Client: The target is a bacterial sensory transduction regulator from Porphyromonas.

Target sequence: MSFFDKFKKQGSAAFAPSMVLPAVMEALTEAGFSPVRESATLVKYAEGSVLSYFCYREDEPDFLMAQANFERGAFGTEEELLLLRACAKTNCLQKAGKAYIDEQGDLSFTVENFLPWGTPIGLLTLYMRKALASTIAFFHETLQGLAEEAKVG

Starting minibinder: SIVPDALKELKRIAQIEKRLGATEDAIRAIADRLLEVLRSASPEEREAVREQGRRFQRLFGSDRFEAVIEQ

Backbone model:
Amino acid sequence: MSFFDKFKKQGSAAFAPSMVLPAVMEALTEAGFSPVRESATLVKYAEGSVLSYFCYREDEPDFLMAQANFERGAFGTEEELLLLRACAKTNCLQKAGKAYIDEQGDLSFTVENFLPWGTPIGLLTLYMRKALASTIAFFHETLQGLAEEAKVG
Amino acid sequence: SIVPDALKELKRIAQIEKRLGATEDAIRAIADRLLEVLRSASPEEREAVREQGRRFQRLFGSDRFEAVIEQ
Repeated sequence: MSFFDKFKKQGSAAFAPSMVLPAVMEALTEAGFSPVRESATLVKYAEGSVLSYFCYREDEPDFLMAQANFERGAFGTEEELLLLRACAKTNCLQKAGKAYIDEQGDLSFTVENFLPWGTPIGLLTLYMRKALASTIAFFHETLQGLAEEAKVG
Repeated sequence: SIVPDALKELKRIAQIEKRLGATEDAIRAIADRLLEVLRSASPEEREAVREQGRRFQRLFGSDRFEAVIEQ
């Protein structure tokens, strides 16, 4: 029995893969959101005006992701250097979140976590939602500051 | 018209599914939804939907979007 097999066995009864997104739905609902099961892999919810998603595949049962996507110009500038610098600062200074320019040239923000057996899915959902919202807000503030410096400088 | 908003949402979903590994089931579902958007589109809107189909074909490396592109 490998090291990972031992830990998987300890936590396997705490969740069934088919129950992960229902638990996400329940947690978001209890926190006051109005989530919608968008598909077999996606739960959609609105964080204010920001559409956000929790994402889970039953064939990768140990991984949960939250994501929000924005068009490149959504924050008032499309200038690549400023966007990359804001992403870099966000990735350095924000806990658990990622910001990047995606393959379509737009902005993506993610929070990603493994689901060890025994993970309290509902509580994790609320932490991940909060981290995603915080990451987006930090990026926005940072980009605004960088854009103002570029005008003055 | 509902077409611009539907295209935006499909663009978001496509990027998420690409990040998740772009399973054949996910690609098929996106292609089916894009066909539904095409069926709802006015003649003026149809080229925008076809262009989105070409972008998804490049994004996923998949010929499942040919039905949209060729209509």

Consultant: Every structure and binding outcome here is a prediction, with no measurement behind it.

Client: What do I16V and L20M do in the binder's first helix? Ile16 rests on target Tyr53, Cys55 and Gln67, while Leu20 meets target Cys55 and Met65 and makes a backbone hydrogen bond with Arg57.

Consultant: Predicted affinity is higher, so this variant becomes the parent. Both positions keep their partners, with Val16 adding target Leu42 and Met20 adding Phe63. A compact residue beside a flexible one may fit better, though their effects cannot be separated.

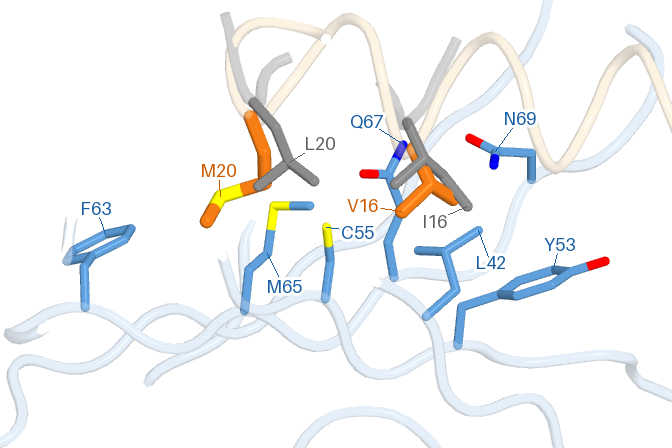
I16V and L20M near target Leu42, Tyr53, Cys55 and Phe63, with old side chains gray, new ones orange and target residues blue. Each close-up shows one of several predicted models, with close polar atoms joined by dashes; the discussion ignores those that don't recur across predictions.

Client: And P4E with V16M? Binder Pro4 has no lasting contact, and Val16 touches target Leu42, Tyr53, Cys55 and Gln67.

Consultant: Predicted affinity is far lower, and no reliable binding arrangement emerges. Methionine may be too long here, but Glu4 could also contribute.

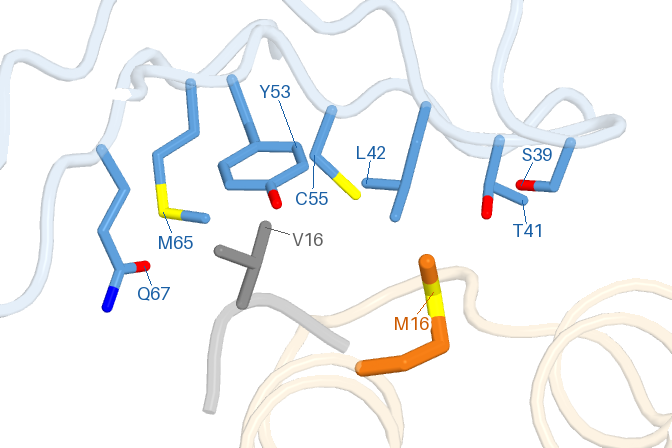
V16M overlaid on the parent's pose, near target Leu42, Tyr53 and Cys55.

Client: What about V16H, K18H and F56T? Besides Val16's contacts, binder Lys18 grazes target Glu103, and Phe56 grazes target Gln104.

Consultant: They are predicted to destabilize the complex greatly, leaving its geometry uncertain. A polar ring in valine's close-packed site is one possible cause.

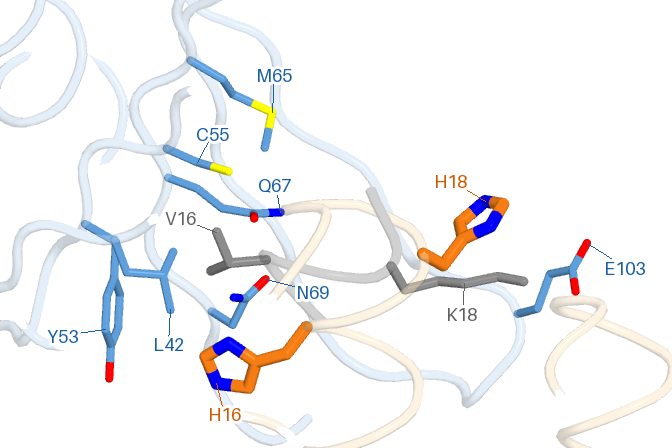
V16H and K18H with target Tyr53, Cys55 and Glu103.

Client: How does I13L fare? Binder Ile13 lies against target Glu38, Leu42 and Tyr53.

Consultant: It lowers predicted affinity. Of those partners, Leu13 keeps only Tyr53, and binder Glu17 loses its hydrogen bond to target Thr41. Isoleucine's branching near the backbone probably fits better.

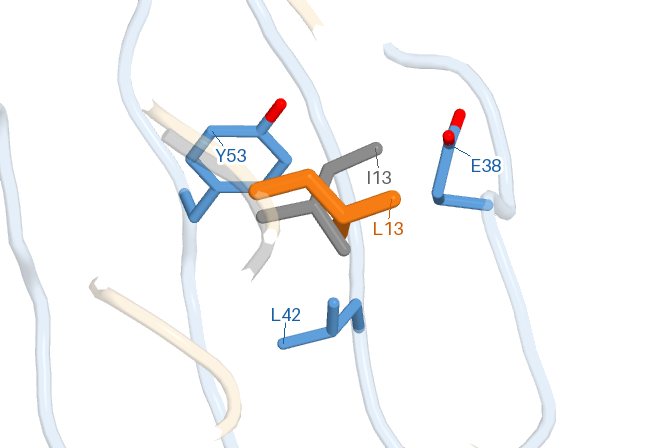
I13L beside target Glu38, Leu42 and Tyr53.

Client: And R12F? Binder Arg12 touches target Leu51 and Tyr53 and has a backbone hydrogen bond with Asn69.

Consultant: This is predicted to stabilize the complex and joins the parent. Phe12 settles against target Asn69 and Phe70, and binder Lys8 gains target Glu71. The flat, nonpolar ring probably covers this patch better than arginine.

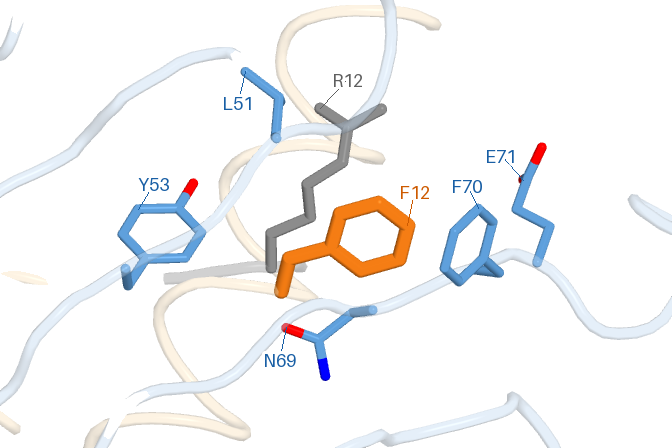
R12F among target Leu51, Tyr53, Asn69 and Phe70.

Client: What of Q15A, A29F and L38Y? Binder Gln15 leans on target Asp102, while Ala29 and Leu38, in the second helix, have no stable partners.

Consultant: Predicted affinity rises, and all three are carried forward. Phe29 reaches target Glu38 and Ser39, Ala15 only skims the surface, and binder Tyr38 stays out of contact. Added coverage or reduced crowding could explain the gain.

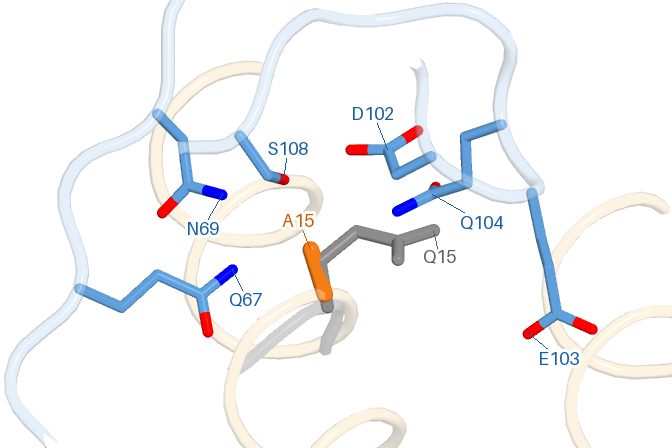
Q15A near target Gln67, Asn69, Asp102 and Gln104.

Client: Suppose the binder takes F12N, M20N and R33E. Phe12 now covers target Asn69, Phe70 and Glu71; Met20 covers target Cys55, Arg57, Phe63 and Met65; Arg33 forms a salt bridge with target Glu38.

Consultant: Predicted affinity drops sharply. Asn12 loses Phe70, Asn20 loses Phe63, and Glu33 cannot pair with another acid. Lost nonpolar packing and charge attraction probably both matter.

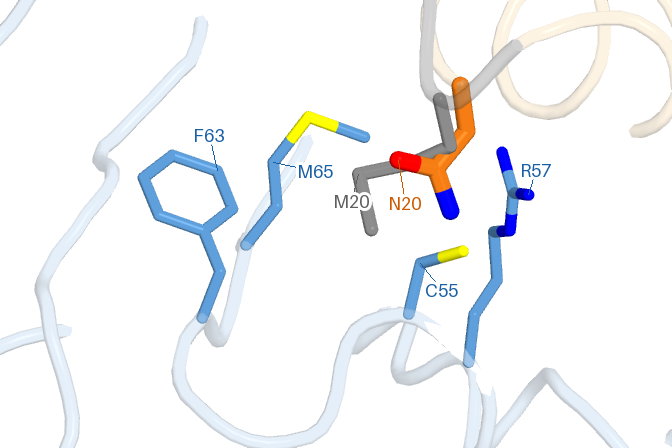
M20N with target Cys55, Arg57, Phe63 and Met65.

Client: And E17Q? Binder Glu17 hydrogen-bonds to target Thr41 and touches Leu42.

Consultant: Predicted affinity is essentially unchanged, so the parent stays. Gln17 keeps the hydrogen bond, suggesting that the charge is dispensable.

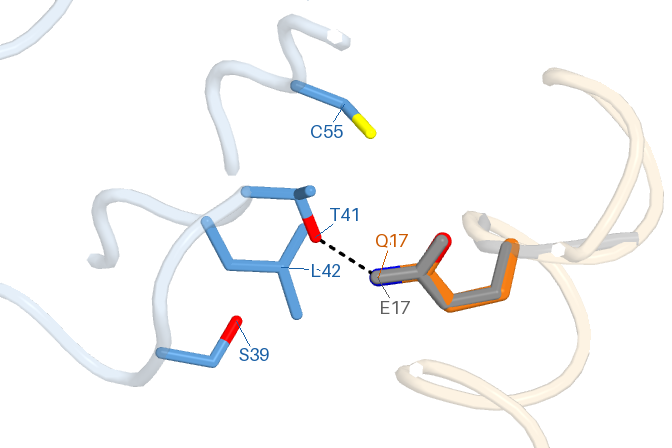
E17Q beside target Thr41 and Leu42.

Client: What about E9Y with F12Y? Binder Glu9 pairs with target Lys44 and touches Leu51, and Phe12 lies on the patch around target Phe70.

Consultant: The pair is predicted to destabilize the complex. Tyr12 adds a hydrogen bond to target Glu71's backbone, but Tyr9 gives up the salt bridge, which may be the greater cost.

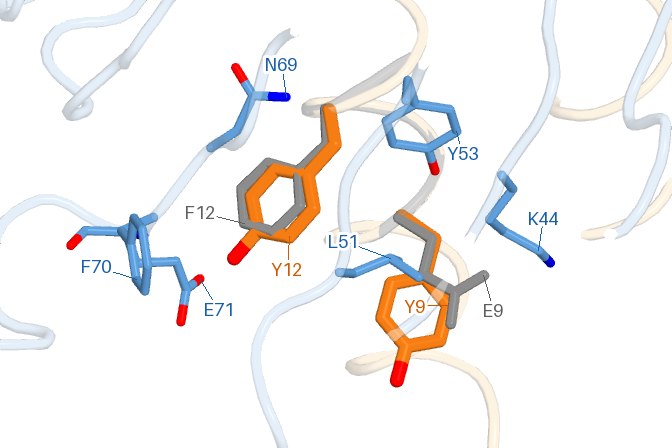
E9Y and F12Y near target Lys44, Leu51, Phe70 and Glu71.

Client: How about R33Y and F56G? Binder Arg33 pairs with target Glu38, and Phe56, in the third helix, brushes target Gln104.

Consultant: Predicted affinity falls. Neither replacement holds a contact, and binder Leu59 loses target Gln104. Besides the missing salt bridge, glycine may loosen the helix.

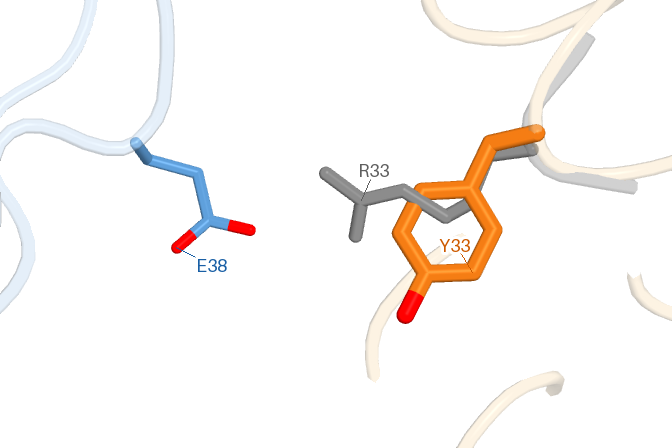
R33Y near target Glu38.

Client: And V16K with F29R? Binder Val16 sits on target Tyr53, Cys55 and Gln67, and Phe29 on target Glu38 and Ser39.

Consultant: Predicted affinity is much lower. Lys16 keeps those partners and hydrogen-bonds to target Asn69, but Arg29 only grazes target Thr41, and binder Glu9 loses its salt bridge. Burying lysine's charge and removing the ring may both be costly.

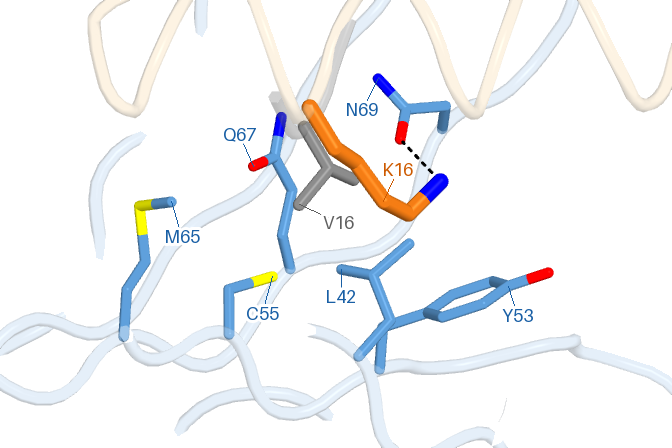
V16K among target Tyr53, Cys55, Gln67 and Asn69.

Client: What does F29Y do to that binder ring's contact with target Glu38 and Ser39?

Consultant: Predicted affinity holds level, and Phe29 stays. Tyr29 keeps the packing and adds hydrogen bonds to Glu38, which may merely replace bonds to water.

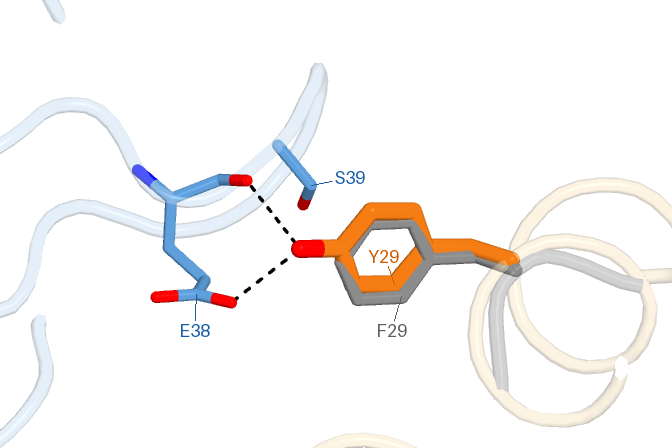
F29Y beside target Glu38 and Ser39.

Client: Consider A15L, M20L and L59F. Binder Ala15 skims target Asp102, Gln104 and their neighbors, Met20 reaches target Phe63, and Leu59 rests on target Glu103 and Gln104.

Consultant: Together they are predicted to destabilize the complex severely. Phe59 keeps its partners, Leu20 misses Phe63, and Leu15 presses on Asp102 and Gln104. Binder Lys11 also loses its backbone hydrogen bond with Gln104, so crowding there may contribute.

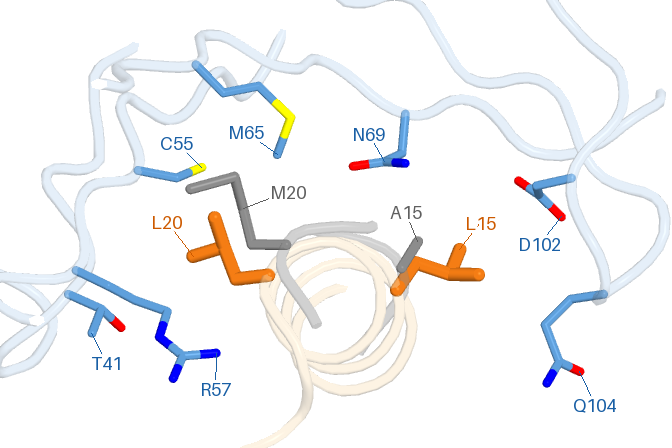
A15L and M20L with target Cys55, Met65, Asp102 and Gln104.

Client: And K11I? Besides that hydrogen bond, binder Lys11 forms salt bridges with target Glu71 and Asp106.

Consultant: This substitution gives lower predicted affinity. Ile11 loses all three interactions and makes only glancing contact. The acidic neighborhood apparently favors a long, positive side chain.

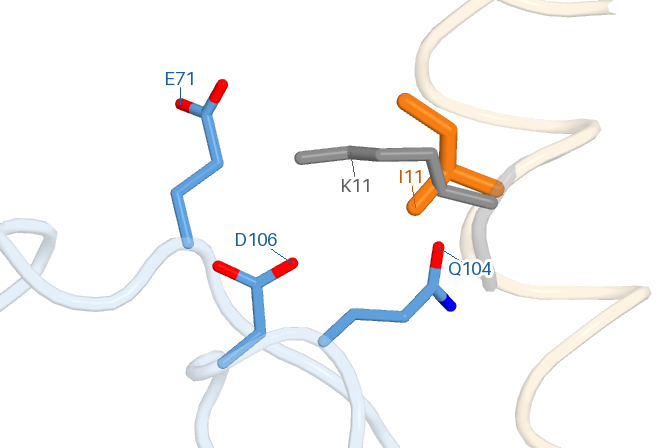
K11I near target Glu71, Gln104 and Asp106.

Client: What about E9P with A15V? Binder Glu9 engages target Lys44 and Leu51, and Ala15 lightly touches target Asp102 and Gln104.

Consultant: There is a large drop in predicted affinity. Pro9 loses the salt bridge and may distort the helix. Val15 sits against Asp102 and Gln104, while binder Leu59 loses Gln104, possibly through crowding.

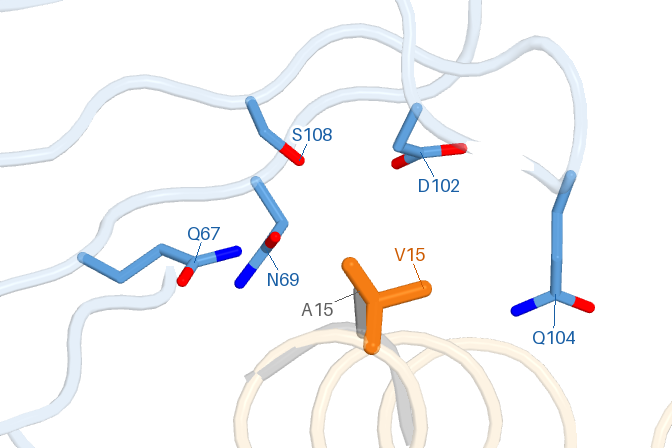
A15V near target Asp102, Gln104 and Ser108.

Client: And T23G? Thr23, in a binder loop, rests on target Arg57.

Consultant: Predicted affinity is about the same, and the parent is retained. Gly23 hardly reaches Arg57, so that contact probably contributes little.

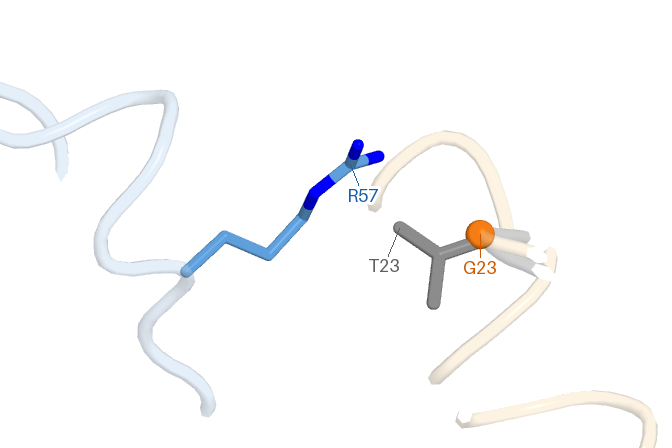
T23G beside target Arg57.

Client: How do F12M and F56V fare? Binder Phe12 covers target Asn69, Phe70 and Glu71, and Phe56 just reaches target Gln104.

Consultant: They are predicted to destabilize the complex. Met12 lies on target Leu51 and Asn69, binder Lys8 and Lys11 both lose Glu71, and Val56 has no steady partner. The ring at 12 may help position its neighbors, though Val56 could share responsibility.

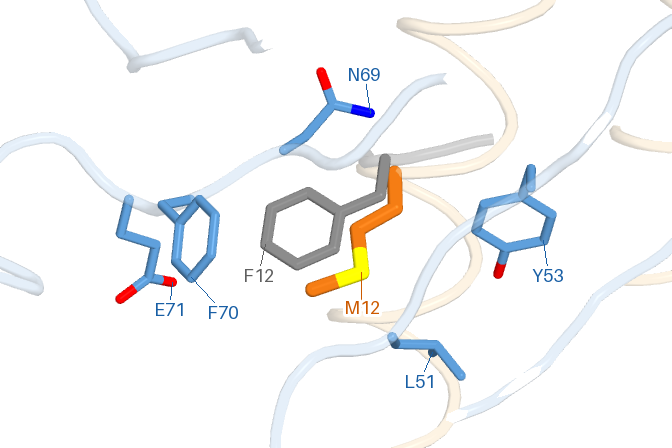
F12M among target Leu51, Asn69, Phe70 and Glu71.

Client: And A15V with M20R? Binder Ala15 skims target Asp102 and Gln104, and Met20 spans target Cys55, Arg57, Phe63 and Met65.

Consultant: Predicted affinity is lower. Arg20 keeps those partners and adds a salt bridge to target Glu60 and a hydrogen bond to Phe63's backbone. Val15 meets Asp102 and Gln104, and binder Leu59 again loses Gln104. Crowding at 15 or charge on a nonpolar patch may outweigh the additions.

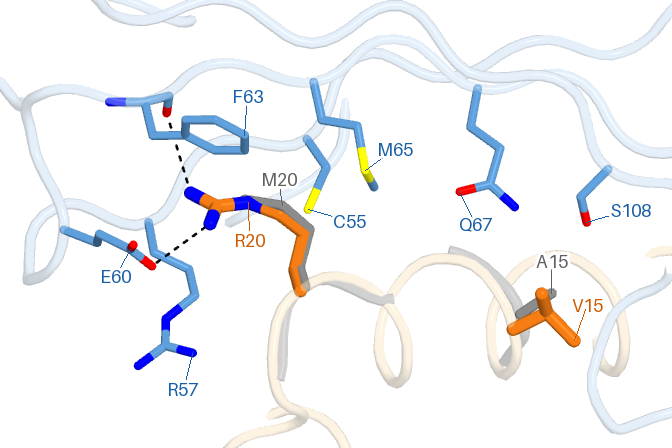
A15V and M20R with target Arg57, Glu60, Phe63 and Gln67.

Client: Which design is best overall?

Consultant: The parent carrying R12F, Q15A, I16V, L20M, A29F and L38Y. Its predicted affinity is far higher than the starting design's, and its interface is modelled with confidence.

Its sequence is: SIVPDALKELKFIAAVEKRMGATEDAIRFIADRLLEVYRSASPEEREAVREQGRRFQRLFGSDRFEAVIEQ

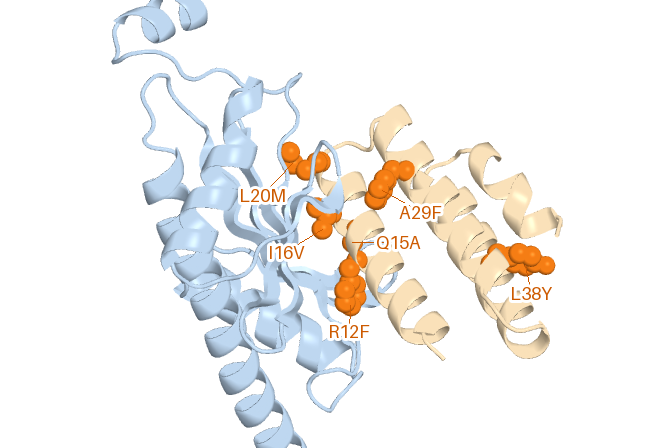
The final complex, with the target pale blue, the binder pale orange and side chains that differ from the start as orange spheres.

Client: What does this target want from a binder?

Consultant: The predictions favor a helix laying closely fitted nonpolar side chains across the target's strands. That means binder Phe12 against target Asn69 and Phe70, Ile13 against Leu42 and Tyr53, compact Val16 against Tyr53 and Cys55, and flexible Met20 reaching Phe63 and Met65. A small residue appears to suit position 15, and either phenylalanine or tyrosine suits 29.

Around that core, they favor complementary charges: binder Lys11 with target Glu71 and Asp106, Glu9 with target Lys44, and Arg33 with target Glu38. Binder position 17 accepts a neutral hydrogen-bonding residue, and 23 tolerates glycine.

They disfavor leucine at binder position 13 and isoleucine at 11. Long or polar residues at 16, bulk at 15, and proline or glycine within helices also look risky, although that evidence comes from combined substitutions. Extra hydrogen bonds and salt bridges do not by themselves ensure higher predicted affinity.